# Fitting a nanobody to the loops of a glycosyl hydrolase

How does a binder hold a surface where nonpolar and charged groups sit side by side? The site here, on a glycosyl hydrolase family 38 C-terminal domain-containing protein from Planctomycetia, places proline and isoleucine next to an aspartate, and leucine next to a glutamate. Covering the hydrocarbon is generally favorable, but polar neighbors that lose their water need new partners.

Target sequence: MSELKHLEAIGPDATGLRTSMEWRNDRFAHVVDWIAGEQVFRLLESVEGTAEDFWPPSPALQDLSVEQRTQSRQVGVMVGMAGNSHWSMSMENDHLQRSLLFDVACRVADEEAGSLGTTYRSSVPVKIVDPIQKIAELSIAGRTCRIKIESTGRGELDDLEIDGNLIKITPTETPVSWPATVRWKYRLFG

Starting nanobody (VHH) sequence: QVQLVESGGGLVQAGGSLRLSCAASGSISSLIFMGWYRQAPGKERELVAAINLNKGKKYYADSVKGRFTISRDNAKNTVYLQMNSLKPEDTAVYYCAALDQVDGTLYWGQGTQVTVSS

Numbering is sequential along each chain rather than following an antibody scheme, and every target residue discussed is numbered 127 or higher, beyond the end of the binder. All structures and effects on binding are computed estimates, not measurements.

At the start, binder F33 and A50 rest against target P131 and I132, Y59 against P131, and L99 and L106 against I132. Framework Y37 hydrogen-bonds to target D130, which L47 also contacts. In CDR3, G104 and T105 make backbone hydrogen bonds to a second target loop, at L157 and G155 respectively. Each trial mutates the incumbent, the best design so far.

## Trial 1: Y59L and D103R

Y59L with D103R is likely to be strongly detrimental to binding relative to the incumbent. In CDR2, leucine removes the aromatic face that lies on target P131. In CDR3, arginine reverses a charge at the fringe of target G155 and E156. Although arginine might seem a good match for glutamate, the variant has no reliable pose, and both mutations are dropped.

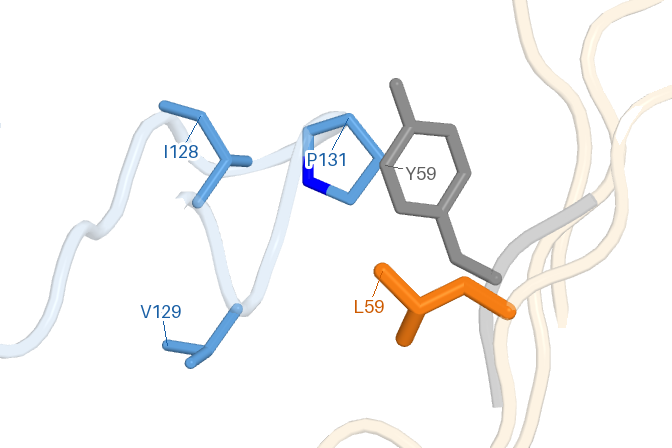
Y59L beside target I128, V129 and P131, with the old side chain in gray, the new one in orange and target residues in blue. In every panel, a dashed line is a polar contact in that particular model; some don't hold up in repeat predictions, and the text doesn't count them.

## Trial 2: F33W and G35Y

Once F33W and G35Y are introduced, the nanobody is predicted to bind far more weakly. Both enlarge CDR1 residues facing target I132, which F33 contacts and G35 only grazes. Crowding is a plausible cause, since a glycine position may offer little room for a ring, but the new contacts cannot be assigned. The incumbent stays.

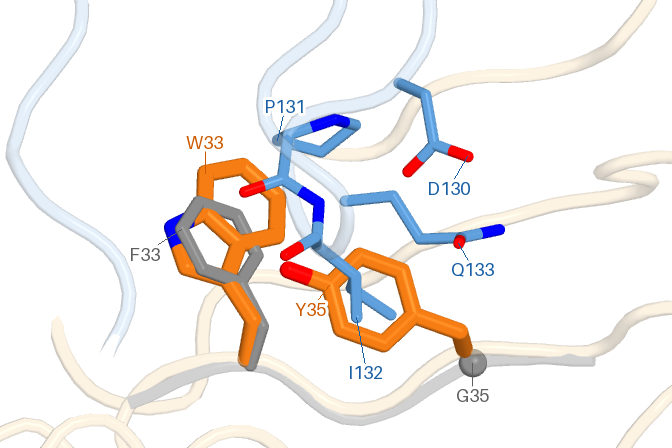
F33W and G35Y, laid onto the earlier design's pose, near target D130, P131, I132 and Q133.

## Trial 3: D103T and G104L

D103T and G104L make the nanobody bind worse in the prediction. T103 remains peripheral, just brushing target E156. L104 gains packing against target L157 and T172 but loses glycine's backbone hydrogen bond to L157. The added nonpolar contact, even with Y59 now reaching target I128, may not repay that loss. Neither mutation is kept.

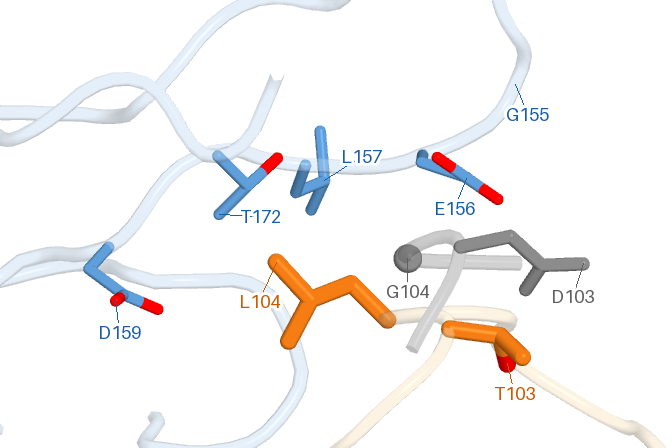
G104L and D103T with target G155, E156, L157, D159 and T172.

## Trial 4: G35H, Y59V and D103N

The bottom line on G35H, Y59V and D103N is much poorer predicted binding. Histidine adds bulk near target I132, valine offers P131 less surface than tyrosine does, and asparagine removes a charge near E156. Without a trustworthy pose, these effects cannot be separated, and all three mutations are discarded.

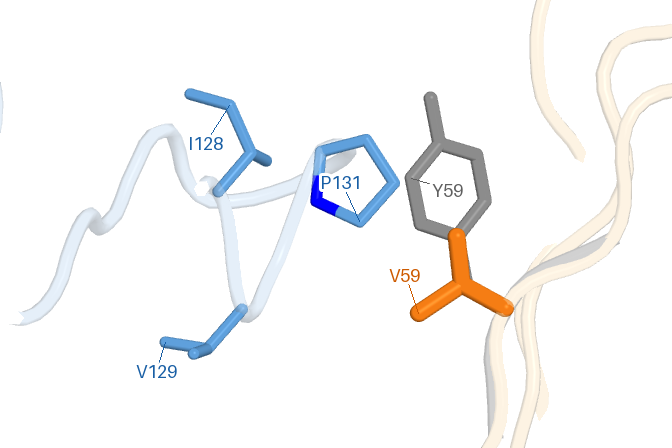
Y59V, laid onto the earlier design's pose, beside target I128, V129 and P131.

## Trial 5: Y59I and D103Y

Compared with the incumbent, Y59I and D103Y are likely to harm binding severely. No dependable complex emerges, and the pair is rejected. Aromatic rings stack well on proline, so isoleucine may be a poor substitute against target P131 despite being hydrophobic. The bulky Y103, replacing a residue at the edge of target E156, could also contribute.

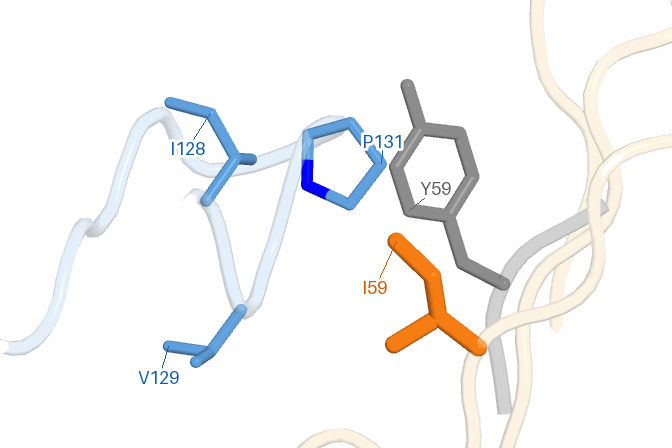
Y59I near target I128, V129 and P131.

## Trial 6: F33H and L106M

With F33H and L106M, the nanobody becomes a weaker binder in the model. The more polar H33 keeps target I132 but loses P131, while M106 extends from I132 to Q133. Elsewhere, Y37 trades packing on Q133 for a hydrogen bond, L47 reaches P131, and E44 forms a salt bridge with target R146. These largely attractive contacts do not explain the decline. The incumbent stands.

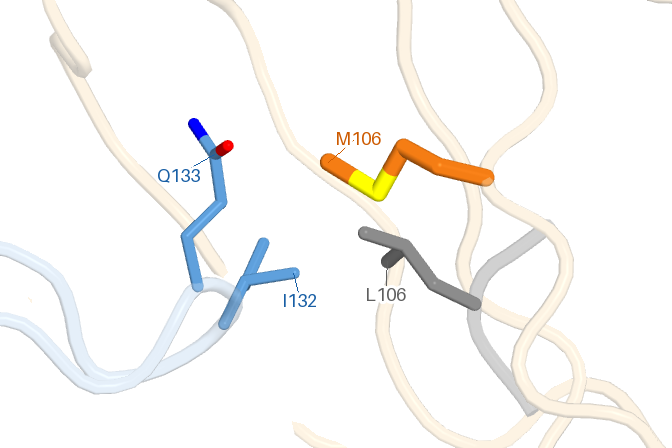
L106M beside target I132 and Q133.

## Trial 7: I32N and T105I

I32N and T105I are predicted to make the nanobody bind better. CDR1 position 32 has no lasting target contact before or after. I105 gives up the backbone hydrogen bond to target G155 and lies against E156, perhaps using the nonpolar stem of that glutamate. Binder Y59 also gains target I128, and A97 gains I132. Neither mutation is tested alone, and both pass into the new incumbent.

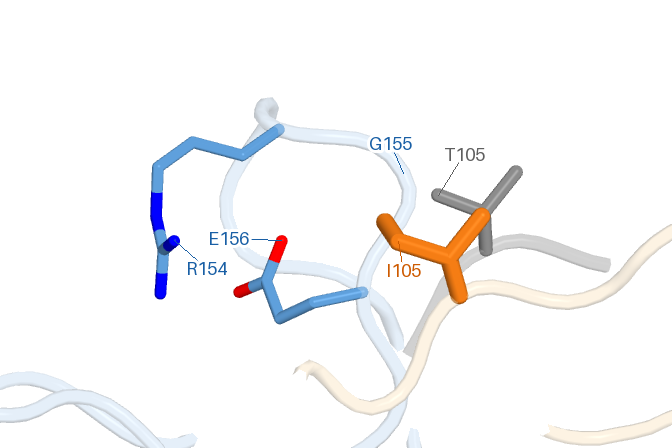
T105I with target R154, G155 and E156.

## Trial 8: L99M, Q101K and G104N

The verdict on L99M, Q101K and G104N is improved predicted binding. Flexible M99 preserves the contact with target I132. K101 rests against acidic E156, where glutamine had no steady partner. N104 replaces glycine's backbone pairing with hydrogen bonds to target S151 and the backbone of G155 and L157, and also packs against L157. An amide both donates and accepts hydrogen bonds, which plausibly suits this loop.

Binder D62 gains a salt bridge with target K127, while packing is lost between Y37 and Q133, A50 and P131, and Y59 and I128. The three mutations share the credit and are carried forward.

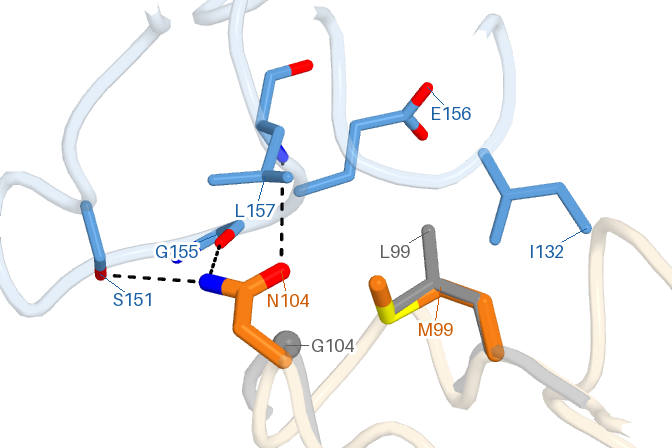
G104N and L99M near target I132, S151, G155, E156 and L157, with the old binder laid onto the new pose.

## Trial 9: G35W, Y59N and K101L

G35W, Y59N and K101L are likely to be highly detrimental to binding. They put the largest side chain beside target I132, remove the ring on P131, and take the positive charge away from E156. Any of these might matter, but the model cannot place the variant reliably. The incumbent is unchanged.

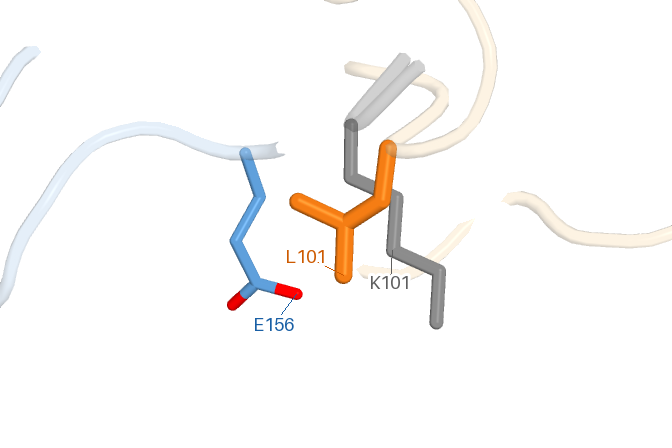
K101L, laid onto the earlier design's pose, beside target E156.

## Trial 10: K58I and K101R

After K58I and K101R, the nanobody is expected to bind about as tightly as before. CDR2 position 58 makes no persistent contact in either form. R101 lies against target E156 as lysine does, suggesting that either long cation can serve. Y59 adds a hydrogen bond to the backbone of target I128 and packing on V129, without evident benefit. The mutations are not adopted.

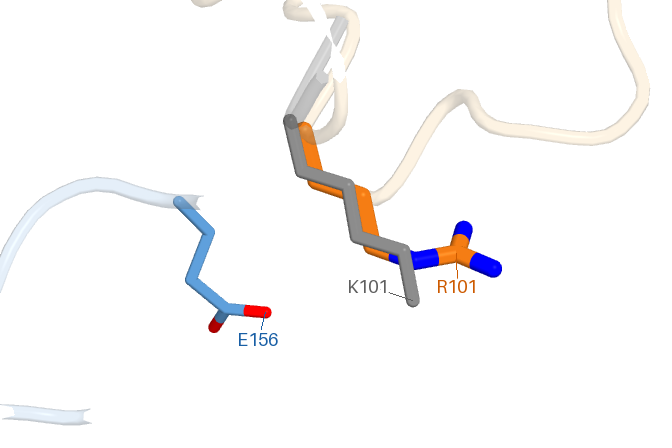
K101R beside target E156.

## Trial 11: F33A, M99R and N104L

F33A, M99R and N104L make modelled binding far worse. Alanine removes the ring against target P131 and I132, arginine brings a charge to nonpolar I132, and leucine lacks the amide that suits the loop around S151 and G155. The cause remains uncertain because no credible pose results, and the incumbent is retained.

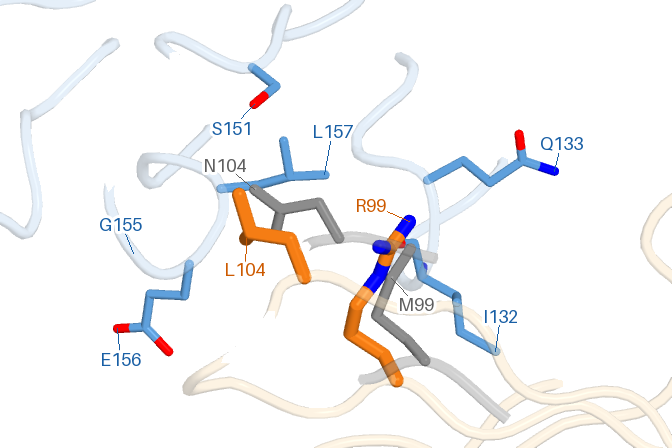
N104L and M99R with target I132, Q133, S151, G155, E156 and L157.

## Trial 12: A50P, Y59L and K101Q

For A50P, Y59L and K101Q, the result is much poorer computed binding, with no settled pose. A50 contacts target I132 from CDR2, where proline could distort the backbone. Leucine again removes the ring on target P131, and position 101 reverts to a glutamine that earlier did not engage E156. None is kept.

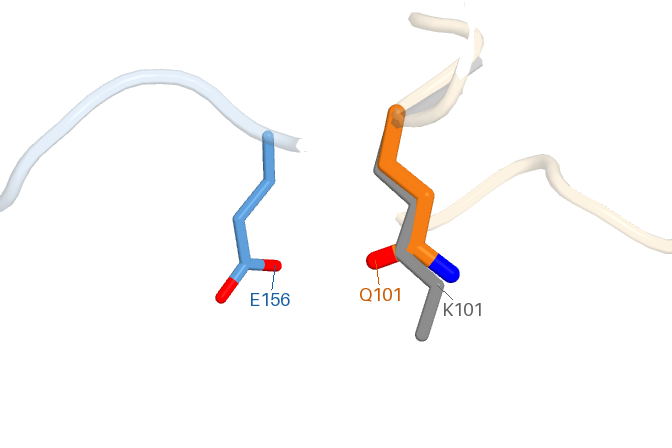
K101Q beside target E156.

## Trial 13: F33S, N54I and D103T

Relative to the incumbent, F33S, N54I and D103T are likely to benefit binding. S33 gives up phenylalanine's packing on target P131 and I132 and only grazes the latter. Positions 54, in CDR2, and 103 have no steady contacts before or after.

The gains appear elsewhere: E44 forms a salt bridge with target R146, and Y59 packs against target V129 and hydrogen-bonds to its backbone. The combination may let the binder settle differently, although smallness at 33 is no guarantee, given the variant containing F33A. All three mutations join the incumbent.

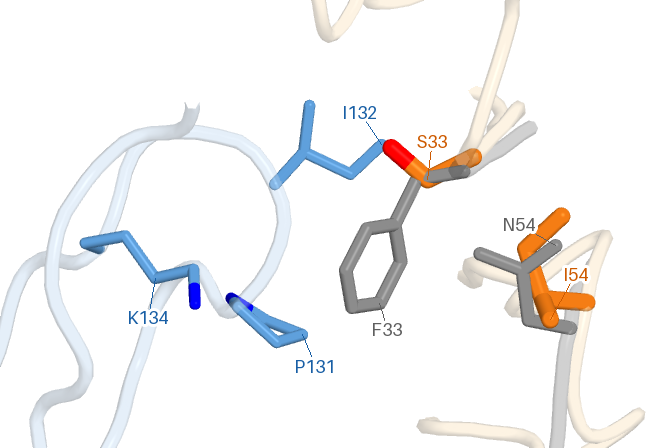
F33S and N54I with target P131, I132 and K134.

## Trial 14: S33Y and L106H

Once S33Y and L106H are introduced, predicted binding becomes far weaker. Y33 restores ring contact with target P131 and I132. H106 leaves target Q133 for I132 and L157, hydrogen-bonding to the I132 backbone. The pose shifts: Y37 and A50 gain packing, but Y37 loses its hydrogen bond to Q133, E44 its salt bridge to R146, and L47 its contact with P131. Local gains seem to come at the expense of the framework's fit, and the incumbent stays.

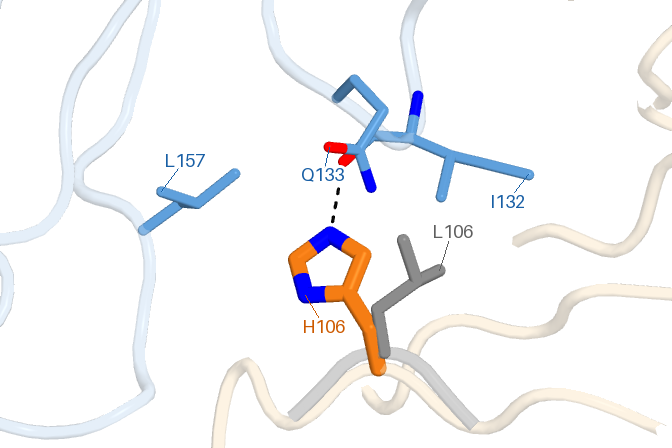
L106H near target I132, Q133 and L157, with the old binder laid onto the new pose.

## Trial 15: A50Y and K101H

A50Y and K101H are expected to make the nanobody bind much worse. Alanine's methyl group already reaches target I132, so tyrosine may not fit. K101 by now only skims target G155 and E156, and histidine there is shorter and mostly neutral. No reliable pose is available to distinguish these effects, and both mutations are dropped.

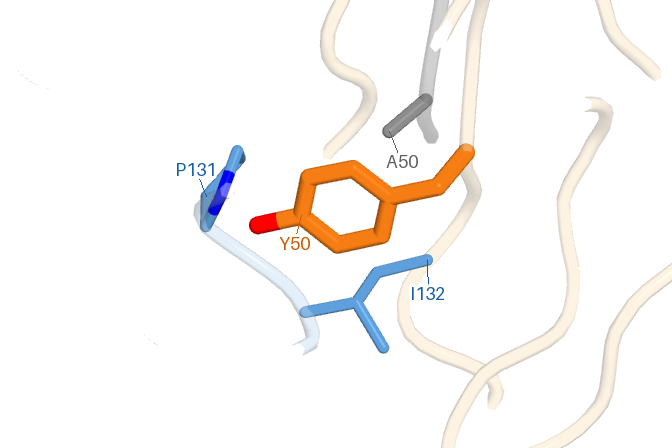
A50Y beside target P131 and I132.

## Trial 16: G35L, K101R and N104L

The bottom line on G35L, K101R and N104L is far poorer predicted binding, with no convincing complex. Since K101R is tolerated in trial 10, suspicion falls on the leucines. L35 may crowd target I132, and L104 has no side-chain hydrogen bonds to offer S151 or G155. The variant is rejected.

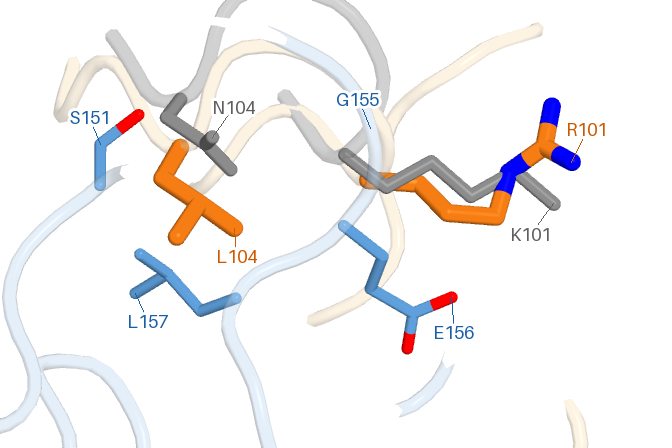
N104L and K101R, laid onto the earlier design's pose, near target S151, G155, E156 and L157.

## The final design

The best design is the incumbent from trial 13, which is predicted to bind far better than the start and has a confidently modelled interface. It carries I32N, F33S, N54I, L99M, Q101K, D103T, G104N and T105I.

Final sequence: QVQLVESGGGLVQAGGSLRLSCAASGSISSLNSMGWYRQAPGKERELVAAINLIKGKKYYADSVKGRFTISRDNAKNTVYLQMNSLKPEDTAVYYCAAMDKVTNILYWGQGTQVTVSS

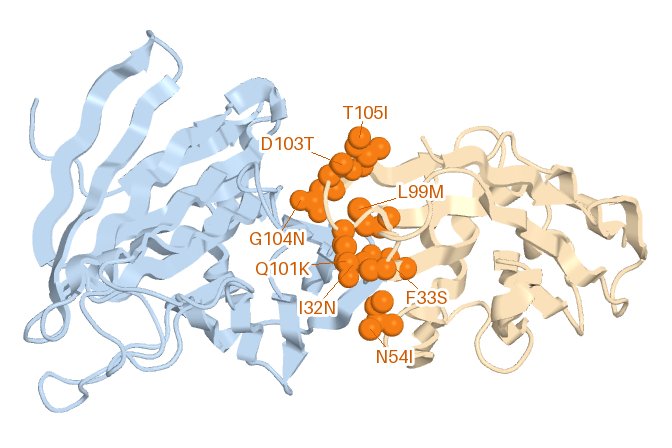
The whole final complex, with the target in pale blue, the binder in pale orange and side chains that differ from the start as orange spheres.

## What this target wants from a binder

Around target P131 and I132, the predictions favor nonpolar side chains of the appropriate size: small A50 and flexible M99 against I132, and L47 and aromatic Y59 against P131. Binder L106 covers neighboring Q133.

Polar partners surround this patch. Binder Y37 hydrogen-bonds to target D130 and Q133, and Y59 to the V129 backbone, while acidic E44 and D62 pair with target R146 and K127. At the second loop, the favored designs have an amide, N104, which bonds to S151 and the G155 backbone while resting on L157.

The predictions disfavor variants that enlarge binder G35, replace Y59 with a nonaromatic residue, or put leucine at 104. They also disfavor those with proline or tyrosine at 50, arginine at 99, or methionine or histidine at 106. Position 33 does not need a ring. Because the mutations come in combinations, these preferences are inferences, but together they favor preserving the fit of the whole binding face over adding contacts at one spot.